Q: What chemical problem does this site on the TonB C-terminal domain-containing protein from Brevundimonas pose?

A: It mixes a small, largely nonpolar helical surface with strands and loops rich in arginine and aspartate. A binder has to cover the first while accommodating both signs of charge nearby. Every structure and binding outcome here is computed, and none is measured.

Q: The target sequence is: QRPTQNRGRPAPGQQGAGSAPRATGPQLAALGAQVTPNWNLNCDMPGMDDLVIRVTVRLSADGQIIGTPRLQDTRNDPTWRAASEAMLRALRATSPFTVPDGFQAQEVPFRFETKRQCGNR

The starting binder, a nanobody, is: QVQLVESGGGLVQAGGSLRLSCAASGFTFSSNDMHWYRQAPGKEREWVAAISSSGSSTHYADSVKGRFTISRDNAKNTVYLQMNSLKPEDTAVYYCNVNVLIYPYIGVDYWGQGTQVTVSA

In silico complex, binder last:
């Protein structure tokens, strides 16, 4: 059953269940920076510079991906599929992530922009 | 504070039309893609449509393609969903959604409270 629409998920850096600390925003951003060097896009595909990939990844305390990363969008157009499949490959290639000391297992709500990735060509 | 307020839902007979609106505030509307989702009772929330920040590209779930049109007015900070040729299976609560970048590579989803659409046979 889907979660209720009432509040959605807590923002990154907020306290989780109980009192366990979560990673800070800058620490989570540093995880995302490890992924983009592995994200290889064909920026000449139509619309490839105009996509935003939302993917939730559960990381273990030592930075391993737990389970399957979850794409938030269910689009199936070819350029979307190319970008999103490349993102899944990039996440796998990045695991294990370099995580800060004391990192606890948690979900990370990544957002990756093809505009930025293609602007770096 | 990010706020999304949907309106325009109601009861309509099959074959009819409705136009949903979502008034947005608390973020830079013109810099963000906007989405519509829906959730029928007992089912998972499903993606319906997306529109790019400029309005230049639109995307639809296969189940609504050709019947629904997403649009936006960046001067009014409003996104619309024109729903034509409605079917009983379109009955759901419809939600407006935005993902806002809060740190590099880290996004947070915001949701409205939803508007009910009921399509009678």
């Amino acid at each position: 059953q889907r979660p209720t629409q009432n509040r959605g998920r807590p923002a990154p850096g907020q306290q989780g269940a109980g009192s366990a600390p979560r990673a800070t925003g800058p620490q989570l951003a540093a995880l995302g920076a490890q992924v983009t060097p592995n994200w290889n896009l064909n920026c000449d595909m139509p619309g490839m510079d105009d996509l935003v990939i939302r993917v939730t990844v559960r990381l273990s305390a030592d930075g391993q991906i737990i389970g399957t990363p979850r794409l938030q969008d269910t689009r199936n157009d070819p350029t979307w599929r190319a970008a999103s499949e490349a993102m899944l490959r990039a996440l796998r290639a990045t695991s294990p992530f370099t995580v800060p000391d004391g990192f606890q297992a948690q979900e990370v709500p990544f957002r990756f922009e093809t505009k930025r990735q293609c602007g770096n060509r | 504070q990010v706020q999304l307020v949907e309106s325009g839902g109601g009861l309509v007979q099959a074959g009819g039309s409705l136009r949903l609106s979502c008034a947005a505030s608390g973020f830079t509307f013109s810099s963000n893609d906007m989405h519509w989702y829906r959730q029928a009772p007992g089912k998972e929330r499903e993606w319906v449509a997306a529109i790019s920040s400029s309005g230049s590209s639109t995307h639809y779930a296969d189940s609504v393609k050709g019947r629904f049109t997403i649009s936006r007015d960046n001067a009014k900070n409003t996104v619309y969903l024109q729903m034509n040729s409605l079917k009983p299976e379109d009955t759901a609560v419809y939600y407006c959604n935005v993902n806002v970048l809060i740190y590099p590579y880290i996004g947070v989803d915001y949701w409205g409270q939803g508007t009910q659409v009921t399509v009678s046979a």

How do they meet?

A: Numbering each chain sequentially, the binder's CDR3 lies against the target's helix and pairs with the strand carrying Pro109 and Arg111. CDR2 faces the target's Asp50, and framework residues reach its Arg54 and Arg75. Substitutions are always in the binder, and each variant is compared with the template, the best design so far.

Q: Say what Asn99→Ser in CDR3 does to the interaction with the target.

A: It is predicted to loosen it. Serine keeps the packing on the target's Arg54 and the backbone hydrogen bond to Arg111, but loses asparagine's side-chain bond to Arg111. The template stays.

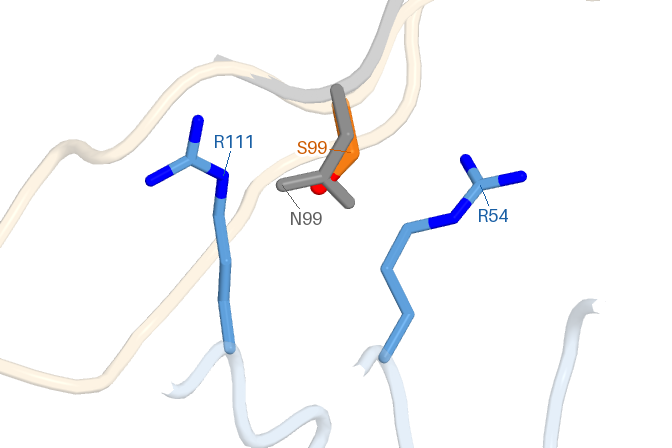
Asn99→Ser beside the target's Arg54 and Arg111, with the old side chain gray, the new one orange and target residues blue. These views use one predicted model apiece and draw its polar contacts as dashes; the text counts only contacts that most of the models share.

Q: Is Asp33→Glu in CDR1 a neutral change for binding?

A: No, it is predicted to be beneficial. Aspartate only grazes the target's Val52, while glutamate also brushes Arg75, and the binder's Trp47 gains packing on the target's Asp73. The longer acid may reach toward the arginine more easily. Glu33 joins the template.

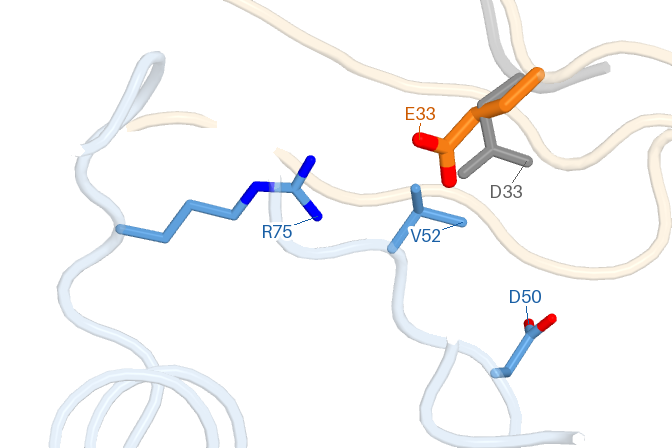
Asp33→Glu near the target's Asp50, Val52 and Arg75.

Q: Do Asn99→Tyr, Leu101→Ala and Tyr110→Lys, all in CDR3, improve recognition?

A: No, predicted recognition worsens. Tyr99 hydrogen-bonds to the target's backbone at Pro109 and Phe110, Ala101 still meets Arg111, and binder position 110 makes no lasting contact either way. However, the binder's His35 and Trp47 lose their packing, perhaps displaced by the added bulk. None is kept.

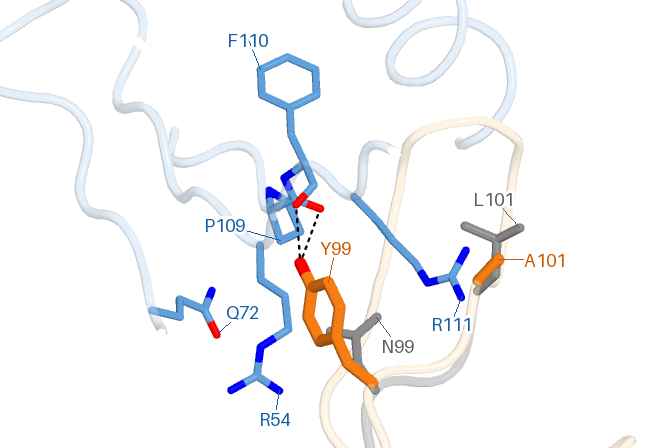
Asn99→Tyr and Leu101→Ala near the target's Arg54, Pro109, Phe110 and Arg111.

Q: Does Asn99→Tyr alone sacrifice binding strength?

A: Yes, predicted strength falls sharply, and no reliable binding pose emerges. A ring may be hard to fit between the target's Arg54 and Arg111, a problem the two accompanying substitutions apparently softened.

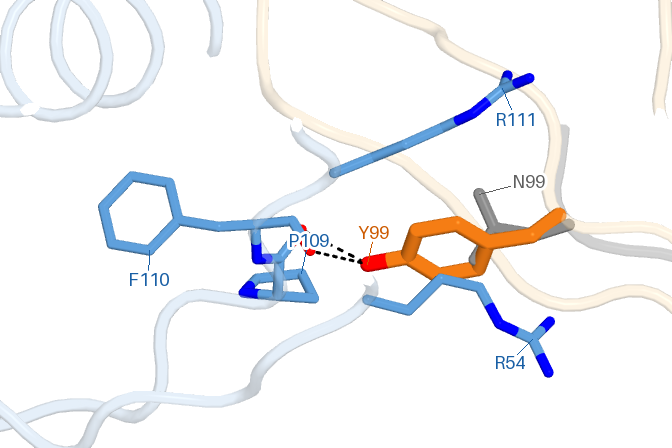
Asn99→Tyr with the target's Arg54, Pro109, Phe110 and Arg111.

Q: What does Asn99→Ser do now that the template carries Glu33?

A: It tightens the modelled interaction and is kept. As before, serine gives up the side-chain bond to the target's Arg111 and retains the other contacts, so these don't explain the reversal. Its effect seems to depend on the surrounding sequence.

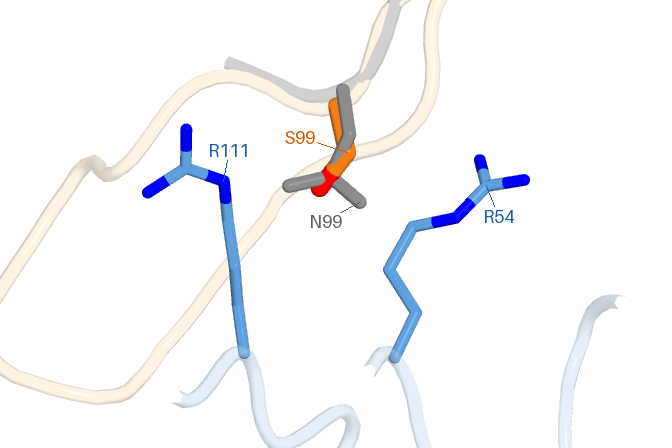
Asn99→Ser between the target's Arg54 and Arg111.

Q: Is Gly107→Ile in CDR3 neutral?

A: No, it is computed to be detrimental. Isoleucine keeps the backbone bond to the target's Pro109 and adds packing on Pro109, Phe110 and Arg111. Meanwhile, the binder's Ser99 trades packing on Arg54 for a hydrogen bond, and its His59 loses a bond to the target's Asp77. The added contact is not enough, and glycine stays.

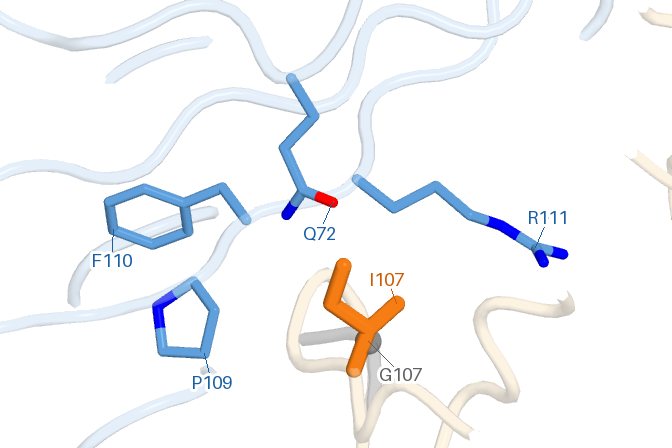
Gly107→Ile beside the target's Pro109, Phe110 and Arg111.

Q: Do Ser57→Trp in CDR2, with Ser99→Glu and Asp109→Tyr in CDR3, give better recognition?

A: No, predicted recognition is far worse. Trp57 packs on the target's Leu51 and Arg75, and Glu99 forms salt bridges with Arg54 and Arg111. Tyr109 abandons aspartate's bridge to Arg54 and rests on Arg9. The pose shifts, breaking the bridge that the binder's Glu33 makes to Arg75 in the template. No one substitution can be blamed, and all are dropped.

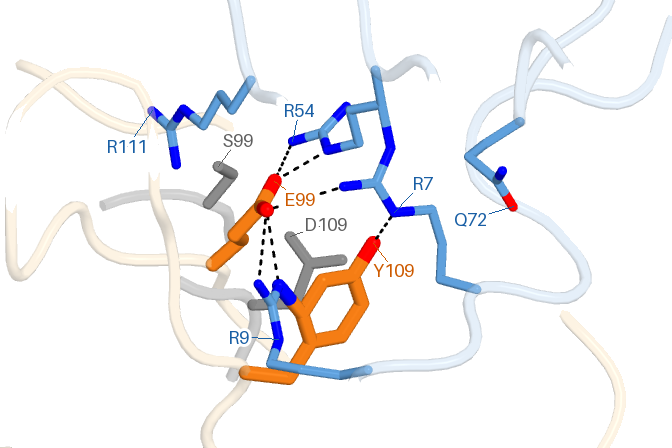
Ser99→Glu and Asp109→Tyr near the target's Arg9, Arg54 and Arg111.

Q: Does Ser56→Val in CDR2 cost binding strength?

A: No, predicted strength improves. Serine's hydrogen bond to the target's Asp50 gives way to a glancing contact, while the binder's His59 gains a bond to Arg75 and packs on Asp77 instead of bonding to it. The serine bond looks dispensable, and the gain may be indirect. Val56 enters the template.

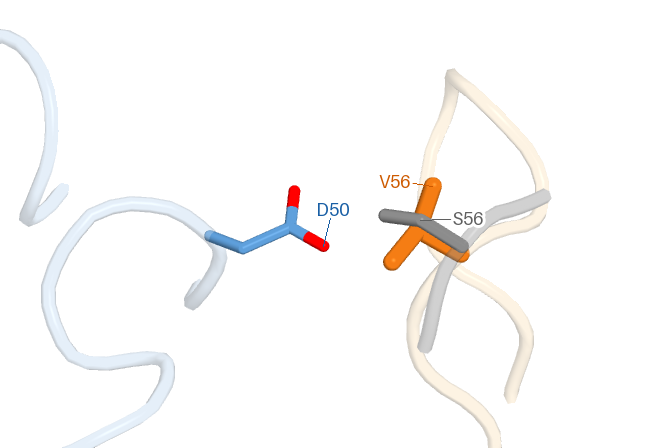
Ser56→Val next to the target's Asp50.

Q: Say what Ser52→Asp, also in CDR2, does to the interaction.

A: It loosens it greatly in the prediction. A hydroxyl bonded to the target's Asp50 becomes a carboxylate close to that same acid, which probably repels it. The binder's Glu33 also loses its bridge to Arg75. Serine stays.

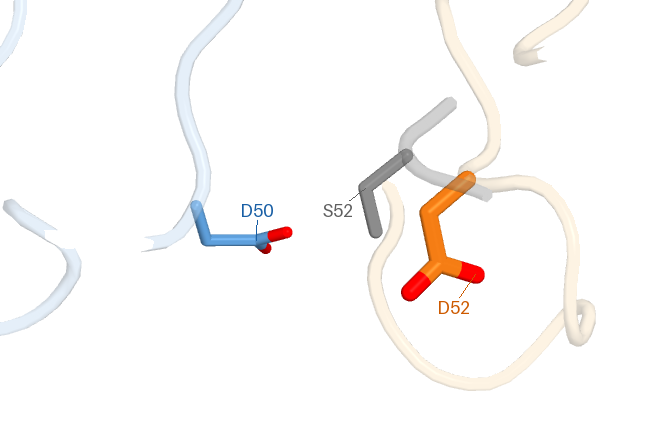
Ser52→Asp facing the target's Asp50.

Q: Is Pro104→Arg in CDR3 a neutral change?

A: No, it is expected to harm binding. Proline rests on Ala29 in the target's helix, whereas arginine gives up that contact and brings positive charge near the target's Arg116. Proline stays.

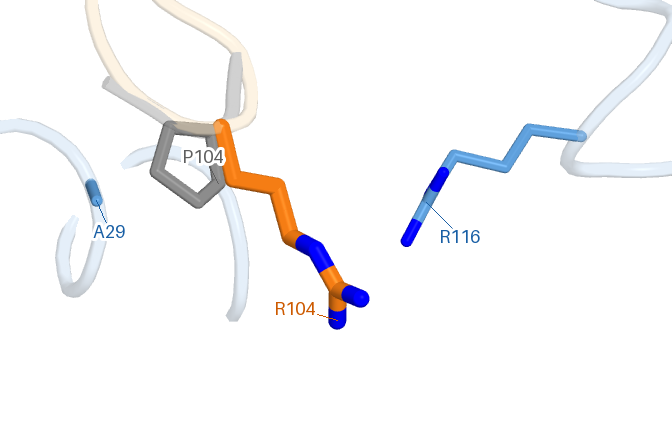
Pro104→Arg near the target's Ala29 and Arg116.

Q: Does Ser52→Ile confer improved recognition?

A: No, modelled recognition worsens markedly. Isoleucine presses against the target's Asp50 but cannot hydrogen-bond to it, and the binder's Asn32, Glu33 and His59 each lose a contact. Since aspartate also fares badly, this position seems to need a small hydrogen-bond donor, so serine remains.

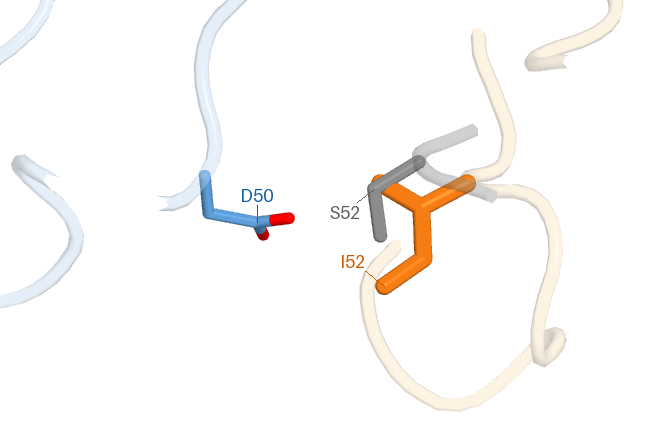
Ser52→Ile beside the target's Asp50.

Q: Do Glu33→Gln, Leu101→Pro and Ile106→Arg together sacrifice strength?

A: Yes, a great deal of predicted strength. Gln33 replaces the salt bridge to the target's Arg75 with a hydrogen bond, and Pro101 still touches Arg111. In CDR3, Arg106 keeps contact with the target's Leu28 but loses Pro12 and Phe110, placing charge in a greasy patch. Their effects can't be separated, and the template stands.

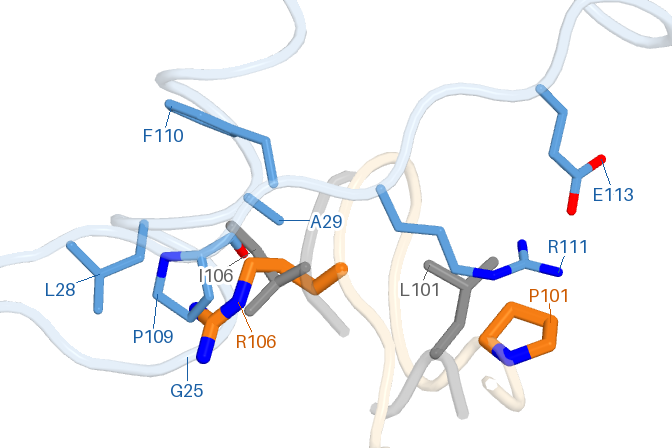
Ile106→Arg and Leu101→Pro near the target's Leu28, Ala29, Pro109, Phe110 and Arg111.

Q: What does Glu33→Met do to the interaction?

A: It is predicted to loosen it substantially. Methionine preserves packing on the target's Val52 but cannot form the salt bridge to Arg75. Together with the aspartate result, this suggests that both charge and reach matter. Glutamate stays.

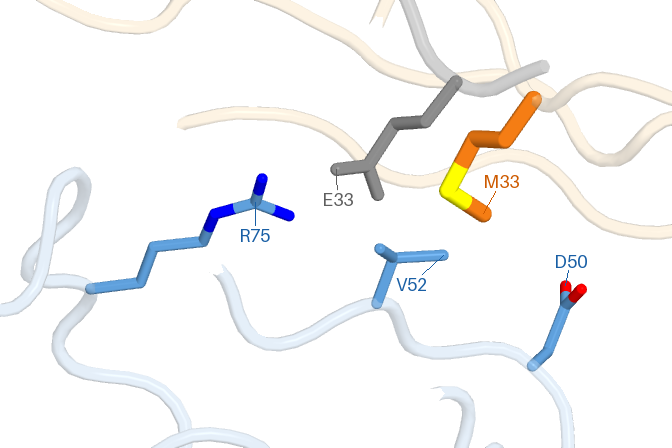
Glu33→Met among the target's Asp50, Val52 and Arg75.

Q: Are Ile102→Pro, Tyr103→Phe and Ile106→Leu in CDR3 neutral as a set?

A: No, they are computed to be very detrimental. Pro102 loses a faint contact with the target's Pro12, while Phe103 still covers Gly25 and Pro26. Leu106 keeps Leu28 but exchanges Pro12 and Phe110 for Gly25 and Pro109. The binder's Pro104 also leaves the target's Ala29, suggesting that the loop's shape matters as well as its greasiness. None is kept.

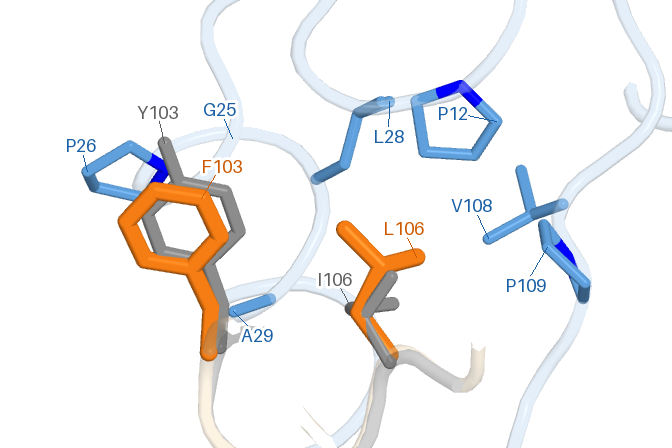
Ile106→Leu and Tyr103→Phe near the target's Gly25, Pro26, Leu28 and Pro109.

Q: Do Val56→Arg, Gly107→Ile and Asp109→Thr improve recognition?

A: Yes, predicted recognition improves. Arg56 forms salt bridges with the target's Asp49 and Asp50, where valine made little contact. Ile107 keeps the backbone bond and packs on the target's Arg54, Pro109, Phe110 and Arg111. Thr109 gives up the bridge to Arg54, only skimming it and Gln72. Ile107 alone scored worse on an earlier template, so the credit goes to the combination, and all three are carried forward.

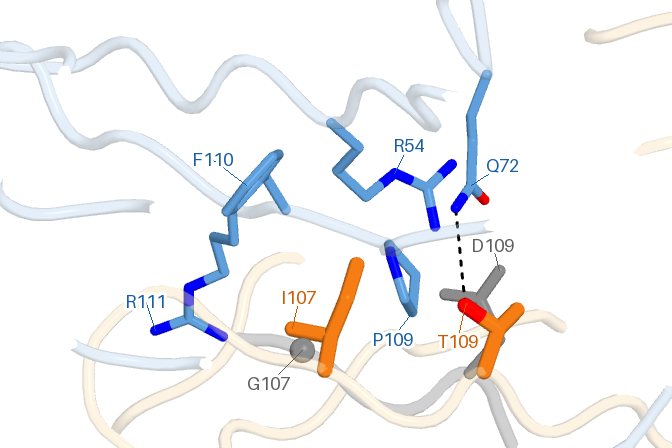
Gly107→Ile and Asp109→Thr near the target's Arg54, Gln72, Pro109, Phe110 and Arg111.

Q: Does Tyr103→Lys sacrifice binding strength?

A: Yes, severely in the prediction, which finds no dependable pose. Tyrosine lies on the target's Gly25 and Pro26, and a flexible, charged chain probably cannot replace that flat surface. Tyrosine stays.

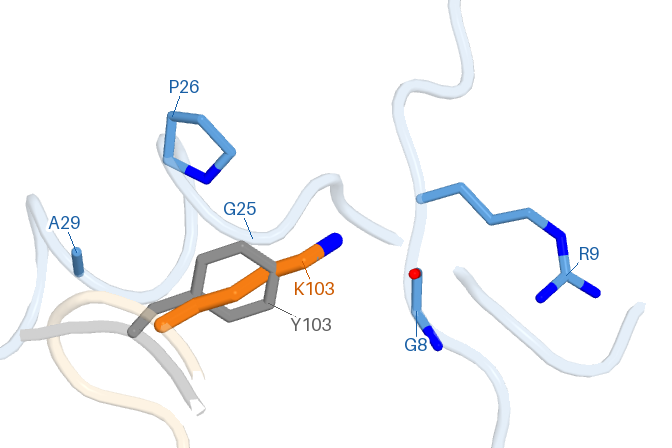
Tyr103→Lys, laid onto the earlier design's pose, near the target's Gly25, Pro26 and Ala29.

Q: Say what Tyr105→Val in CDR3 does to the interaction.

A: It loosens the predicted interaction drastically, leaving the placement uncertain. Tyrosine spans the target's Gly32, Ala33, Thr36 and Phe112 while its backbone pairs with Arg111. Valine is presumably too short to fill that space, and the template is unchanged.

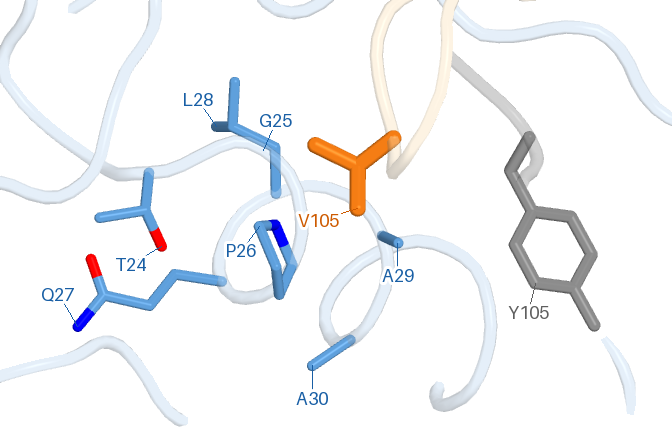
Tyr105→Val, laid onto the earlier design's pose, near the target's Gly25, Pro26, Leu28 and Ala29.

Q: Which design comes out best overall?

A: The one carrying Asp33→Glu, Ser56→Arg, Asn99→Ser, Gly107→Ile and Asp109→Thr. It is predicted to bind far better than the starting nanobody, with a confidently modelled interface.

Its sequence is: QVQLVESGGGLVQAGGSLRLSCAASGFTFSSNEMHWYRQAPGKEREWVAAISSSGRSTHYADSVKGRFTISRDNAKNTVYLQMNSLKPEDTAVYYCNVSVLIYPYIIVTYWGQGTQVTVSA

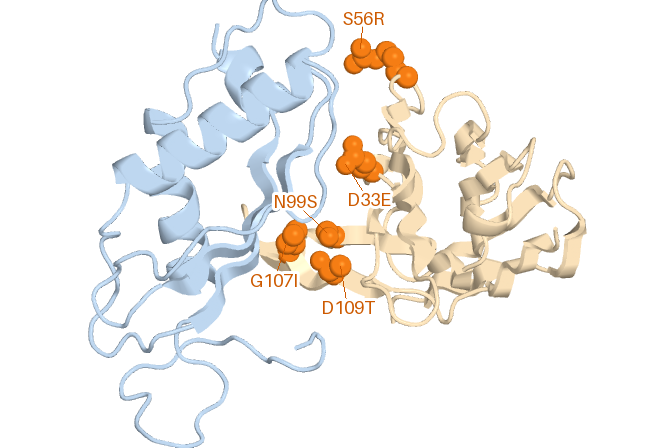
The whole final complex, with the target pale blue, the binder pale orange and the side chains that differ from the start as orange spheres.

Q: What does this target want from a binder?

A: The predictions favor a CDR3 with aromatic rings at 103 and 105, Pro104 against the helix, and Ile106 on the target's Leu28 and Phe110. The backbone at binder positions 105 and 107 pairs with the target's strand.

On the polar side, they favor the binder's Glu33 opposite the target's Arg75 and a small donor at binder position 52 facing Asp50. The binder's His35, Tyr37, Asn97 and Ser99 surround the target's Arg54 with hydrogen bonds. Arg56, facing the target's two aspartates, is supported only in combination with Ile107 and Thr109.

They disfavor acid or greasy bulk at binder position 52, loss of charge at 33, a large ring at 99, positive charge at 103 or 104, and a short side chain at 105. Extra contacts appear to help only when the rest of the interface can accommodate them.